The target is a response regulator receiver protein from Spirochaetales.

Target sequence: MSDQNWLQSRQFPFSVQCTINIPETYHIPSIALISTNRAETFKFNLVNHIPFLCYGEASTIGHAFLFGAKDFIRYPFDEDELKARISRLLFVNREIEFPEYAVSLHGNTLYGPAGAIELNDDEVCILKILEVSENHRIHKRIIKEHIHPELQPNSRSIDMMISRLRHKLKVISDQNKPLQIKTIYGFGYQID

Starting antibody Fv, with heavy chain (HC) and light chain (LC) each numbered sequentially: VH: EVQLVESGGGLVQPGGSLRLSCAASGFPFRYYFIHWVRQAPGKGLEWVARIRAKNGNTRYADSVKGRFTISADTSKNTAYLQMNSLRAEDTAVYYCAKLAEGRIRYILDVWGQGTLVTVSS VL: DIQMTQSPSSLSASVGDRVTITCRASQDLSNDDFNFLAWYQQKPGKAPKLLIYWASTLQSGVPSRFSGSGSGTDFTLTISSLQPEDFATYYCQQTLIEPLTFGQGTKVEIK

Predicted starting complex, target first:
């Protein structure tokens, strides 16, 4: 539990945080990775609102799903299997709707009144993070931590990704009611 | 593989009604906007209406507003154009079309073959 | 609504001729990045076919003898050496806003 060296030594497409205190709220899309025995002991599905992936011996698979786990992985982890199962739960199949703007995201395709356009995986992740965030607003640091944790704290790479996503939103939006990403100076970004 | 097929055209008297269908295949119908464009004999193209197949977000040309109703059934991948109070000037070939993907805007890249509506006594 | 006006309404030409069709919009169709205009070709009994978008970008599979130019309110479609299959009606369309509006068409006929 206290040693997270293996998880942090891997190049995952998502951030990993090991914790002994379960946060009351999460500001970004998150999946908890928890042993089946701890999920049962702490009644994790009853006290937490985030989806979780259980791990343990194969004999515990039935208990994991009984407790409401979204998926199960055998321990010790295979890196490729862990990436696949977590990525599926976080990013790949969630449809996003902005019904006021007639804009939707399905897979990697953004659909709007003026057309449809492909997003890359980073742009999909940014859009999903913004959609689930409180008031559709998020700090730039949190985006960086989830997408490219290797970047310097004040790197402009996130700003460039936002600029590209803004352009794509402009292409597919209604000119009279455009879905936009706004800069909140000194903080980050908001979508509305 | 992307296809749009219109049907339901025919001869109808002024003041009558007709319902056109646009059957779609080969793309995620529920997320796209489907457009109707018409062309009177020997004349140019006139945009008529469009719908987002999911949720029924609609818009109409002023020339048909109040008389035509566009709808969609995502379980059948089909858009419909209900035409009421038909007039002689509604005589046209009616096409359905979908918006193109990519870094392009309001481009209709796939069109159906068209269905003829004739309004005459 | 954006009004689209094409000129000429029709023209007669021979195979090998250079053909030019103009399109004028009632409003500016340009921004810093794009010209919001498309050209379509339509043959009798057929649906329109996209030729050019963003005023000058050829659609995939369209012969290089087709070209588009212009910005703001004035646009041009050029066929550098007319071929027998190019006898058709050509339409411009503004792609900026709804309602979608088209030019009245230019019929290109064999002389």
């Amino acid at each position: 539990m206290s040693d997270q060296n293996w998880l942090q030594s891997r190049q995952f497409p998502f951030s990993v945080q090991c914790t002994i205190n379960i946060p009351e709220t999460y500001h970004i899309p998150s999946i908890a990775l928890i042993s089946t025995n701890r999920a049962e002991t702490f009644k994790f599905n009853l006290v937490n609102h985030i989806p979780f992936l259980c791990y343990g011996e194969a004999s515990t698979i039935g208990h994991a799903f009984l407790f409401g786990a979204k998926d199960f992985i055998r321990y010790p982890f295979d890196e490729d299997e862990l990436k696949a199962r977590i990525s599926r739960l976080l990013f790949v199949n969630r449809e996003i709707e902005f019904p006021e703007y007639a804009v939707s995201l399905h897979g990697n395709t953004l659909y709007g009144p003026a057309g449809a356009i492909e997003l890359n995986d980073d742009e999909v992740c940014i859009l999903k993070i913004l959609e689930v965030s409180e008031n559709h607003r998020i700090h730039k640091r949190i985006i960086k931590e989830h997408i490219h944790p290797e970047l310097q704290p004040n790197s402009r790479s996130i700003d460039m990704m936002i600029s590209r996503l803004r352009h794509k939103l402009k292409v597919i939006s209604d000119q009279n009611k455009p879905l936009q990403i706004k800069t909140i100076y000194g903080f980050g970004y908001q979508i509305d | 593989e992307v296809q749009l097929v219109e049907s339901g055209g025919g001869l109808v008297q002024p003041g009558g009604s007709l319902r056109l269908s646009c059957a779609a295949s080969g793309f995620p119908f529920r997320y796209y906007f489907i457009h109707w464009v018409r062309q009177a004999p020997g004349k140019g193209l006139e945009w008529v209406a469009r719908i987002r197949a999911k949720n029924g977000n609609t818009r109409y040309a002023d020339s048909v507003k109040g008389r035509f109703t566009i709808s969609a059934d995502t379980s059948k991948n089909t858009a419909y154009l209900q035409m009421n109070s038909l007039r002689a000037e509604d005589t046209a070939v009616y096409y359905c079309a979908k918006l193109a993907e990519g870094r392009i805007r309001y481009i209709l890249d796939v069109w159906g073959q068209g269905t003829l509506v004739t309004v005459s006594s | 609504d954006i009004q689209m006006t094409q000129s000429p309404s029709s023209l007669s030409a021979s195979v090998g001729d250079r053909v030019t069709i103009t399109c004028r919009a009632s409003q500016d169709l340009s921004n810093d990045d794009f010209n919001f205009l498309a050209w379509y070709q339509q043959k009798p009994g057929k649906a329109p076919k996209l030729l050019i978008y963003w005023a000058s970008t050829l659609q995939s599979g369209v012969p290089s003898r087709f070209s588009g130019s212009g910005s703001g309110t004035d646009f041009t479609l050029t066929i550098s050496s007319l071929q027998p299959e190019d006898f058709a009606t050509y339409y411009c369309q503004q792609t900026l806003i709804e309602p979608l509006t088209f030019g009245q068409g230019t019929k290109v006929e064999i002389k």

Every structure and effect described here is a computational prediction, with no laboratory measurement behind it.

If LC D33L were made, binding would probably be severely compromised. The CDR-L1 aspartate only grazes target H167, yet with leucine the model cannot place the antibody reliably. So faint a contact does not explain so large an effect, and the starting design remains the parent.

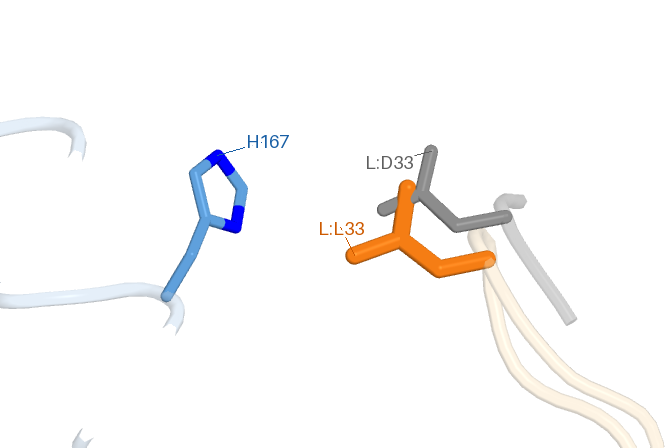
LC D33L beside target H167, with the old side chain gray, the new one orange and target residues blue. Here and below, any dashes link polar atoms that lie close in one sampled model; the description keeps to bonds found in a majority of the models.

With HC Y32H, the predicted association seems to improve. Tyrosine and histidine both rest against target Y111 from CDR-H1. The smaller ring may fit more comfortably, but the contacts show no clear reason for the gain. This variant becomes the parent.

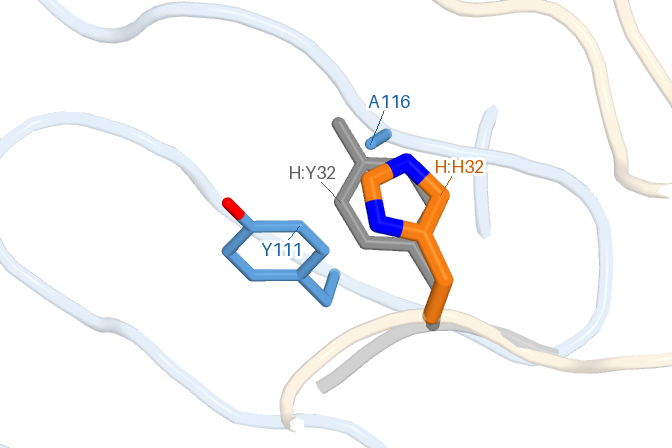
HC Y32H with target Y111 and A116.

HC R103Y is expected to improve binding. In CDR-H3, the arginine only brushes target I117 and V171, whereas tyrosine settles against both. A broad aromatic ring plausibly covers these hydrophobic side chains better than a flexible, charged one does. The substitution is carried forward.

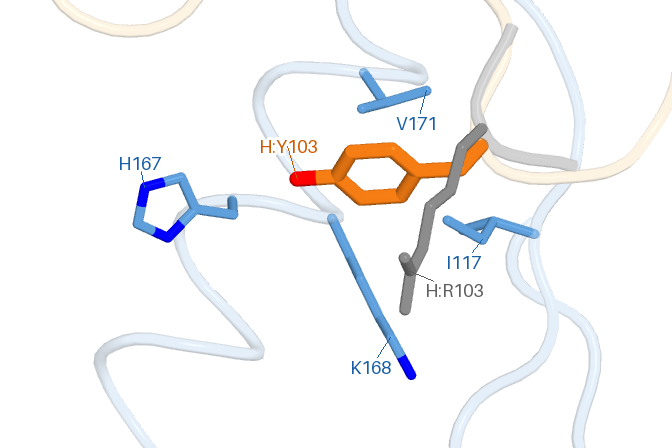
HC R103Y with target I117, H167, K168 and V171.

The model says HC Y103D greatly weakens the interface. The ring that lay against target I117 and V171 is gone, and no dependable binding arrangement emerges. Aspartate offers little nonpolar surface and is costly to strip of water, so it probably suits this patch poorly. The parent keeps tyrosine.

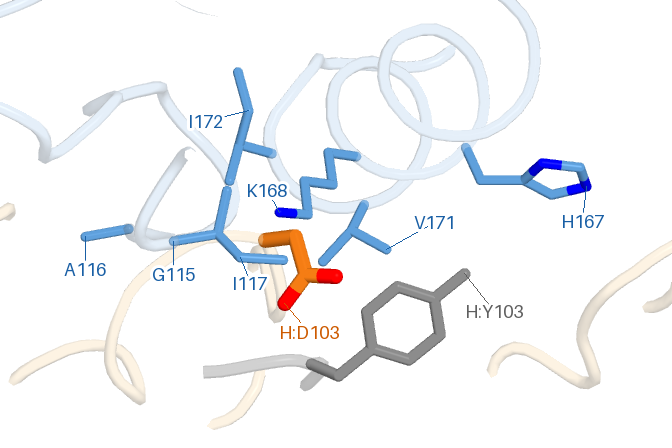
HC Y103D laid onto the parent's pose, with target residues including I117, H167 and V171.

HC R52V likely disfavors complex formation. The CDR-H2 arginine forms a salt bridge with target E97 and a hydrogen bond with target S104; valine, short and nonpolar, makes no lasting contact. HC K54 now leans on target E97 and HC N57 on target A102, but these gains apparently cannot compensate. Arginine stays.

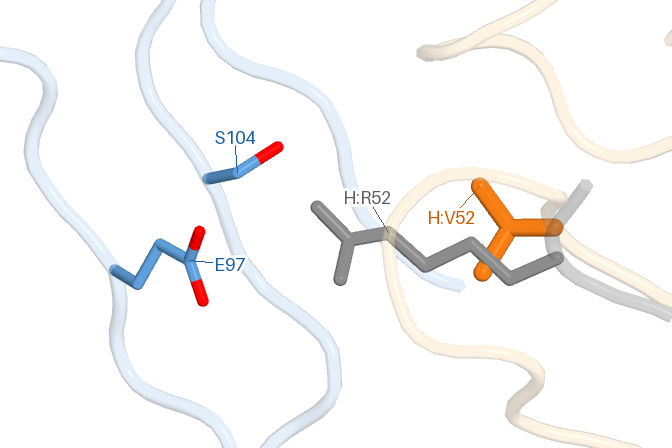
HC R52V with target E97 and S104.

If LC I97N and LC E98L were made together, binding would probably be improved. In CDR-L3, asparagine lies against target Q175 much as isoleucine did. The glutamate sat near target D174, a like charge, while leucine has no persistent partner. Elsewhere, HC R52 gains contact with target A102, and HC Y103 with target H167. Relief of charge repulsion is a reasonable explanation, but neither substitution is tested alone, so the credit belongs to the pair. Both enter the parent.

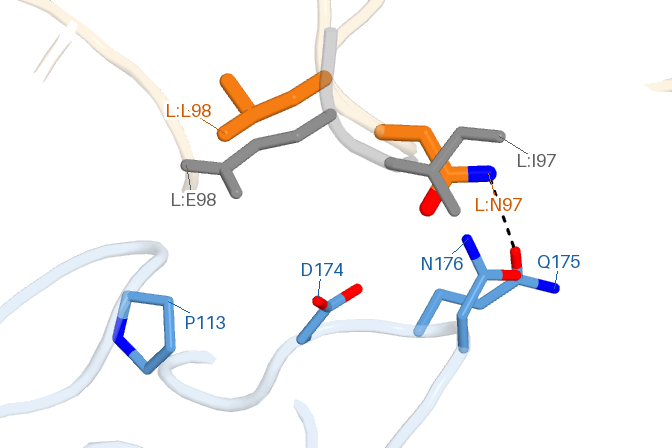
LC I97N and E98L with target P113, D174, Q175 and N176.

With HC Y106G, the modelled association seems to deteriorate sharply. This CDR-H3 tyrosine presses against target P113 and A114, and its backbone hydrogen-bonds to that of A114. With glycine, the complex has no trustworthy placement. Glycine could still form the backbone bond, so the likely costs are the missing ring and a floppier loop. The parent is unchanged.

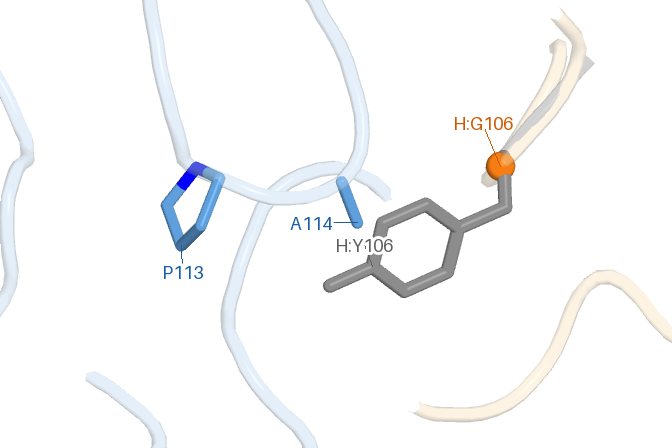
HC Y106G with target P113 and A114.

LC D33G is expected to weaken binding greatly. In the present parent, the aspartate rests against target H167, hydrogen-bonds to it and forms a salt bridge with target K170. Glycine holds none of these contacts. LC D32 takes over the bridge and HC Y103 hydrogen-bonds to target H167, but LC F34 and LC W54 lose target V171. Since leucine also fared badly, when the aspartate made little contact, this residue may help shape CDR-L1 as well as supply a charge. It is retained.

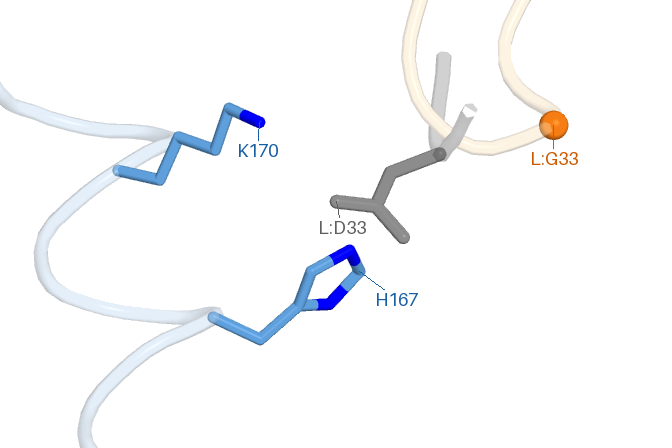
LC D33G with target H167 and K170.

The model says HC R52L markedly weakens the interface. Leucine only skims target A102, which arginine contacted firmly, and gives up the bonds to target E97 and S104. LC W54 also loses target V171. Together with the valine result, this suggests that the site calls for arginine's reach, charge and hydrogen-bond donors. The variant is dropped.

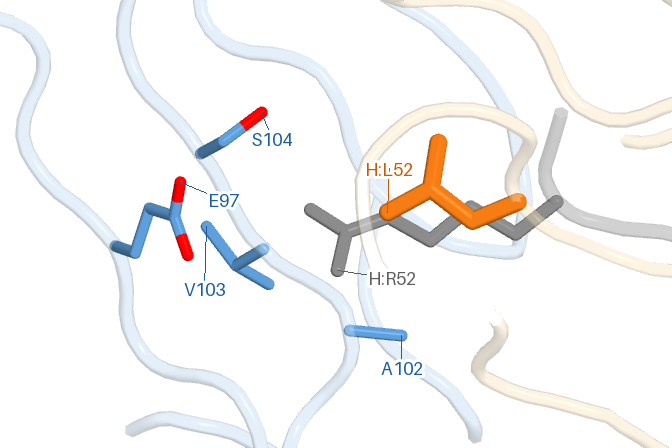
HC R52L with target E97, A102, V103 and S104.

HC G102E likely disfavors complex formation, and strongly. The CDR-H3 glycine makes a backbone-to-backbone hydrogen bond with target A116, whereas glutamate finds no stable contact. The interface also shifts: HC L99 loses target G115, HC Y103 loses target V171 and LC D33 loses its bridge to target K170. Meanwhile, HC R50 and HC Y106 engage target D174, and HC N57 meets target A102. A side chain here may obstruct the close approach of the backbones. Glycine stays.

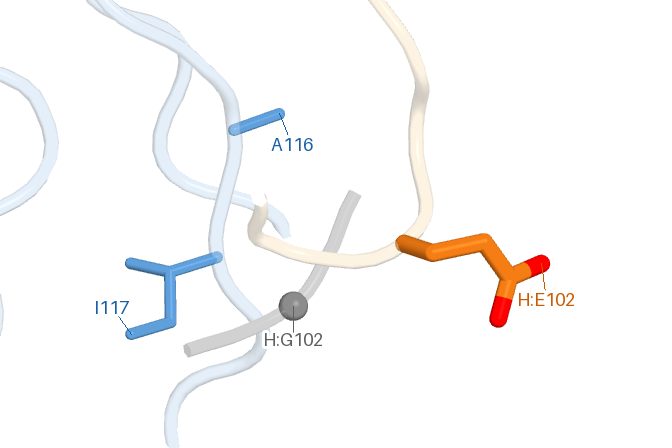
HC G102E with target A116 and I117.

If HC Y31L were made, binding would probably be about the same. The CDR-H1 tyrosine hydrogen-bonds to target E95 and H106 and lies against both, as well as target Y111. Leucine keeps only the packing with H106 and Y111. That this seems sufficient suggests the hydrogen bonds add little, perhaps because water can satisfy those groups equally well. With no clear gain, the parent keeps tyrosine.

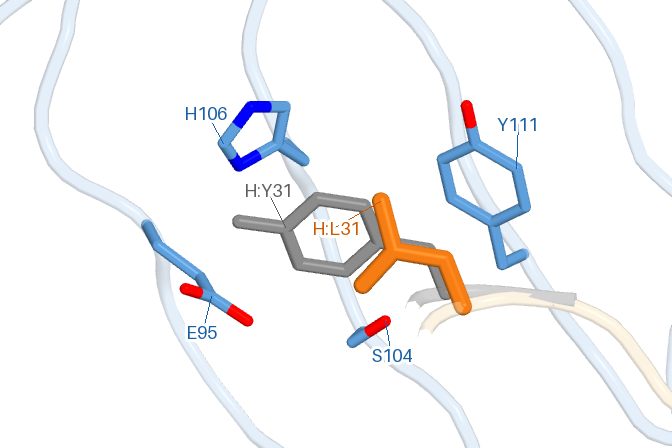
HC Y31L with target E95, S104, H106 and Y111.

With HC R59K and HC Y103R together, the predicted association seems to deteriorate badly. In CDR-H2, the salt bridge from R59 to target D174 dwindles to a glancing contact with lysine. At position 103, arginine abandons target I117, H167 and V171 and merely grazes target A116. HC L99, E101 and R105 also lose contacts, despite new ones from HC R50, N57 and I104. The earlier preference for tyrosine implicates Y103R, but the share due to R59K is unknown. Neither is kept.

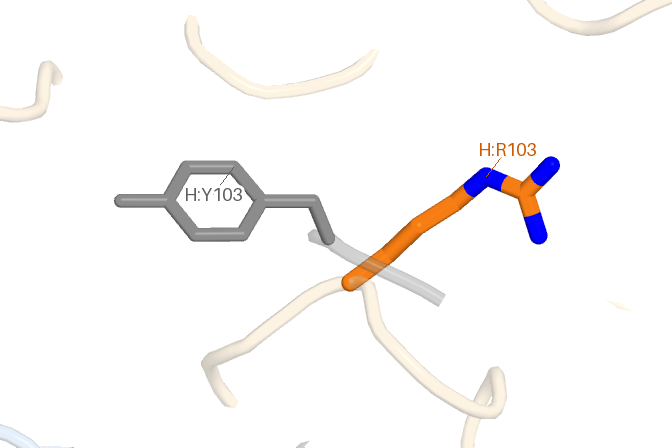
HC Y103R, with the parent laid onto the new pose and no target residue near enough to draw.

HC Y31L combined with HC L99F is expected to weaken binding drastically. In the parent, Y31 meets target E95, H106 and Y111, and L99 in CDR-H3 fits against target A114 and G115. The variant cannot be positioned with any certainty. Because Y31L alone is tolerated, suspicion falls on L99F, whose rigid ring may be too bulky so near the target backbone, although the combination could also matter. The parent stands.

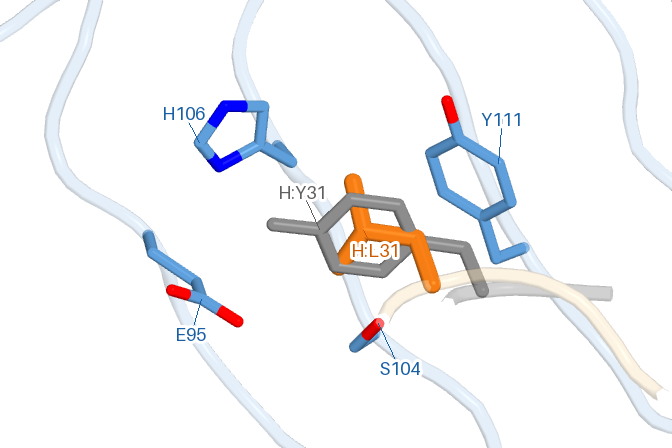
HC Y31L with target E95, S104, H106 and Y111.

The model says HC G102K severely weakens the interface. The backbone hydrogen bond to target A116 disappears, and lysine makes only passing contact with target A116 and E118. HC E101 loses target A116, and HC Y103 loses target H167 and V171. As with glutamate, HC R50 bridges to target D174 and HC N57 reaches target A102. Opposite charges give similar outcomes, which points to limited room or a backbone shape that needs glycine. This variant is also set aside.

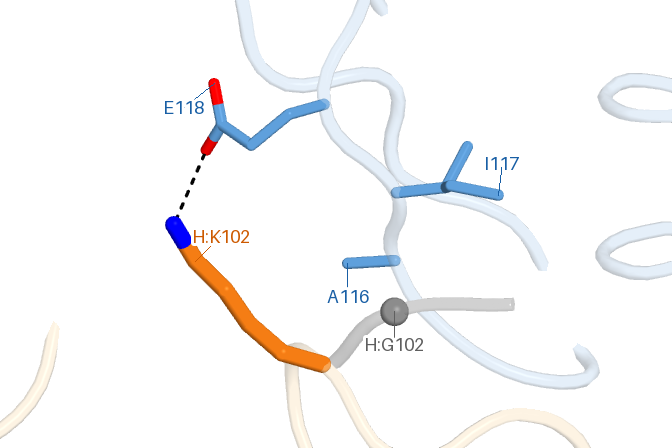
HC G102K with target A116, I117 and E118.

The best design overall carries HC Y32H, HC R103Y, LC I97N and LC E98L. It is predicted to bind far better than the starting antibody, with moderate confidence in the modelled interface.

Final sequence: VH: EVQLVESGGGLVQPGGSLRLSCAASGFPFRYHFIHWVRQAPGKGLEWVARIRAKNGNTRYADSVKGRFTISADTSKNTAYLQMNSLRAEDTAVYYCAKLAEGYIRYILDVWGQGTLVTVSS VL: DIQMTQSPSSLSASVGDRVTITCRASQDLSNDDFNFLAWYQQKPGKAPKLLIYWASTLQSGVPSRFSGSGSGTDFTLTISSLQPEDFATYYCQQTLNLPLTFGQGTKVEIK

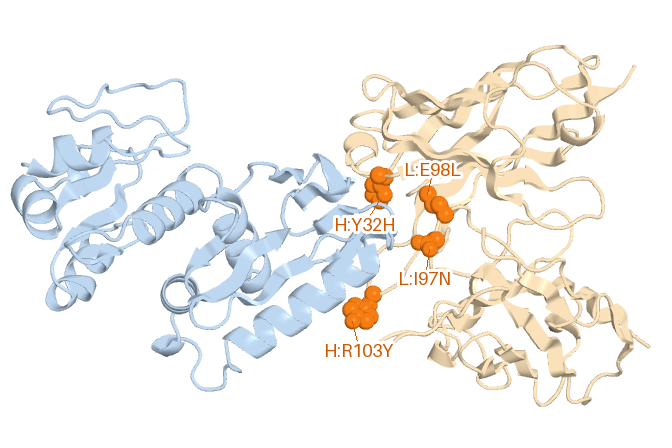
The final complex, with the target pale blue, the binder pale orange and side chains that differ from the start as orange spheres.

The predictions favor a CDR-H3 that fits closely along target P113 to A116: glycine at HC 102 for the backbone hydrogen bond, tyrosine at HC 106 and probably nothing bulkier than leucine at HC 99. At HC 103, they favor an aromatic ring over target I117, H167 and V171, with either charge best avoided.

Around this core, they favor arginine at HC 52 for target E97 and S104, and aspartate at LC 33 for target H167 and K170; nonpolar replacements fare poorly at both. Near target Y111, histidine is preferred to tyrosine at HC 32, while HC 31 accepts tyrosine or leucine. Beside target D174 and Q175, the favored pair is asparagine at LC 97 and leucine at LC 98, which suggests keeping acidic side chains away from that loop.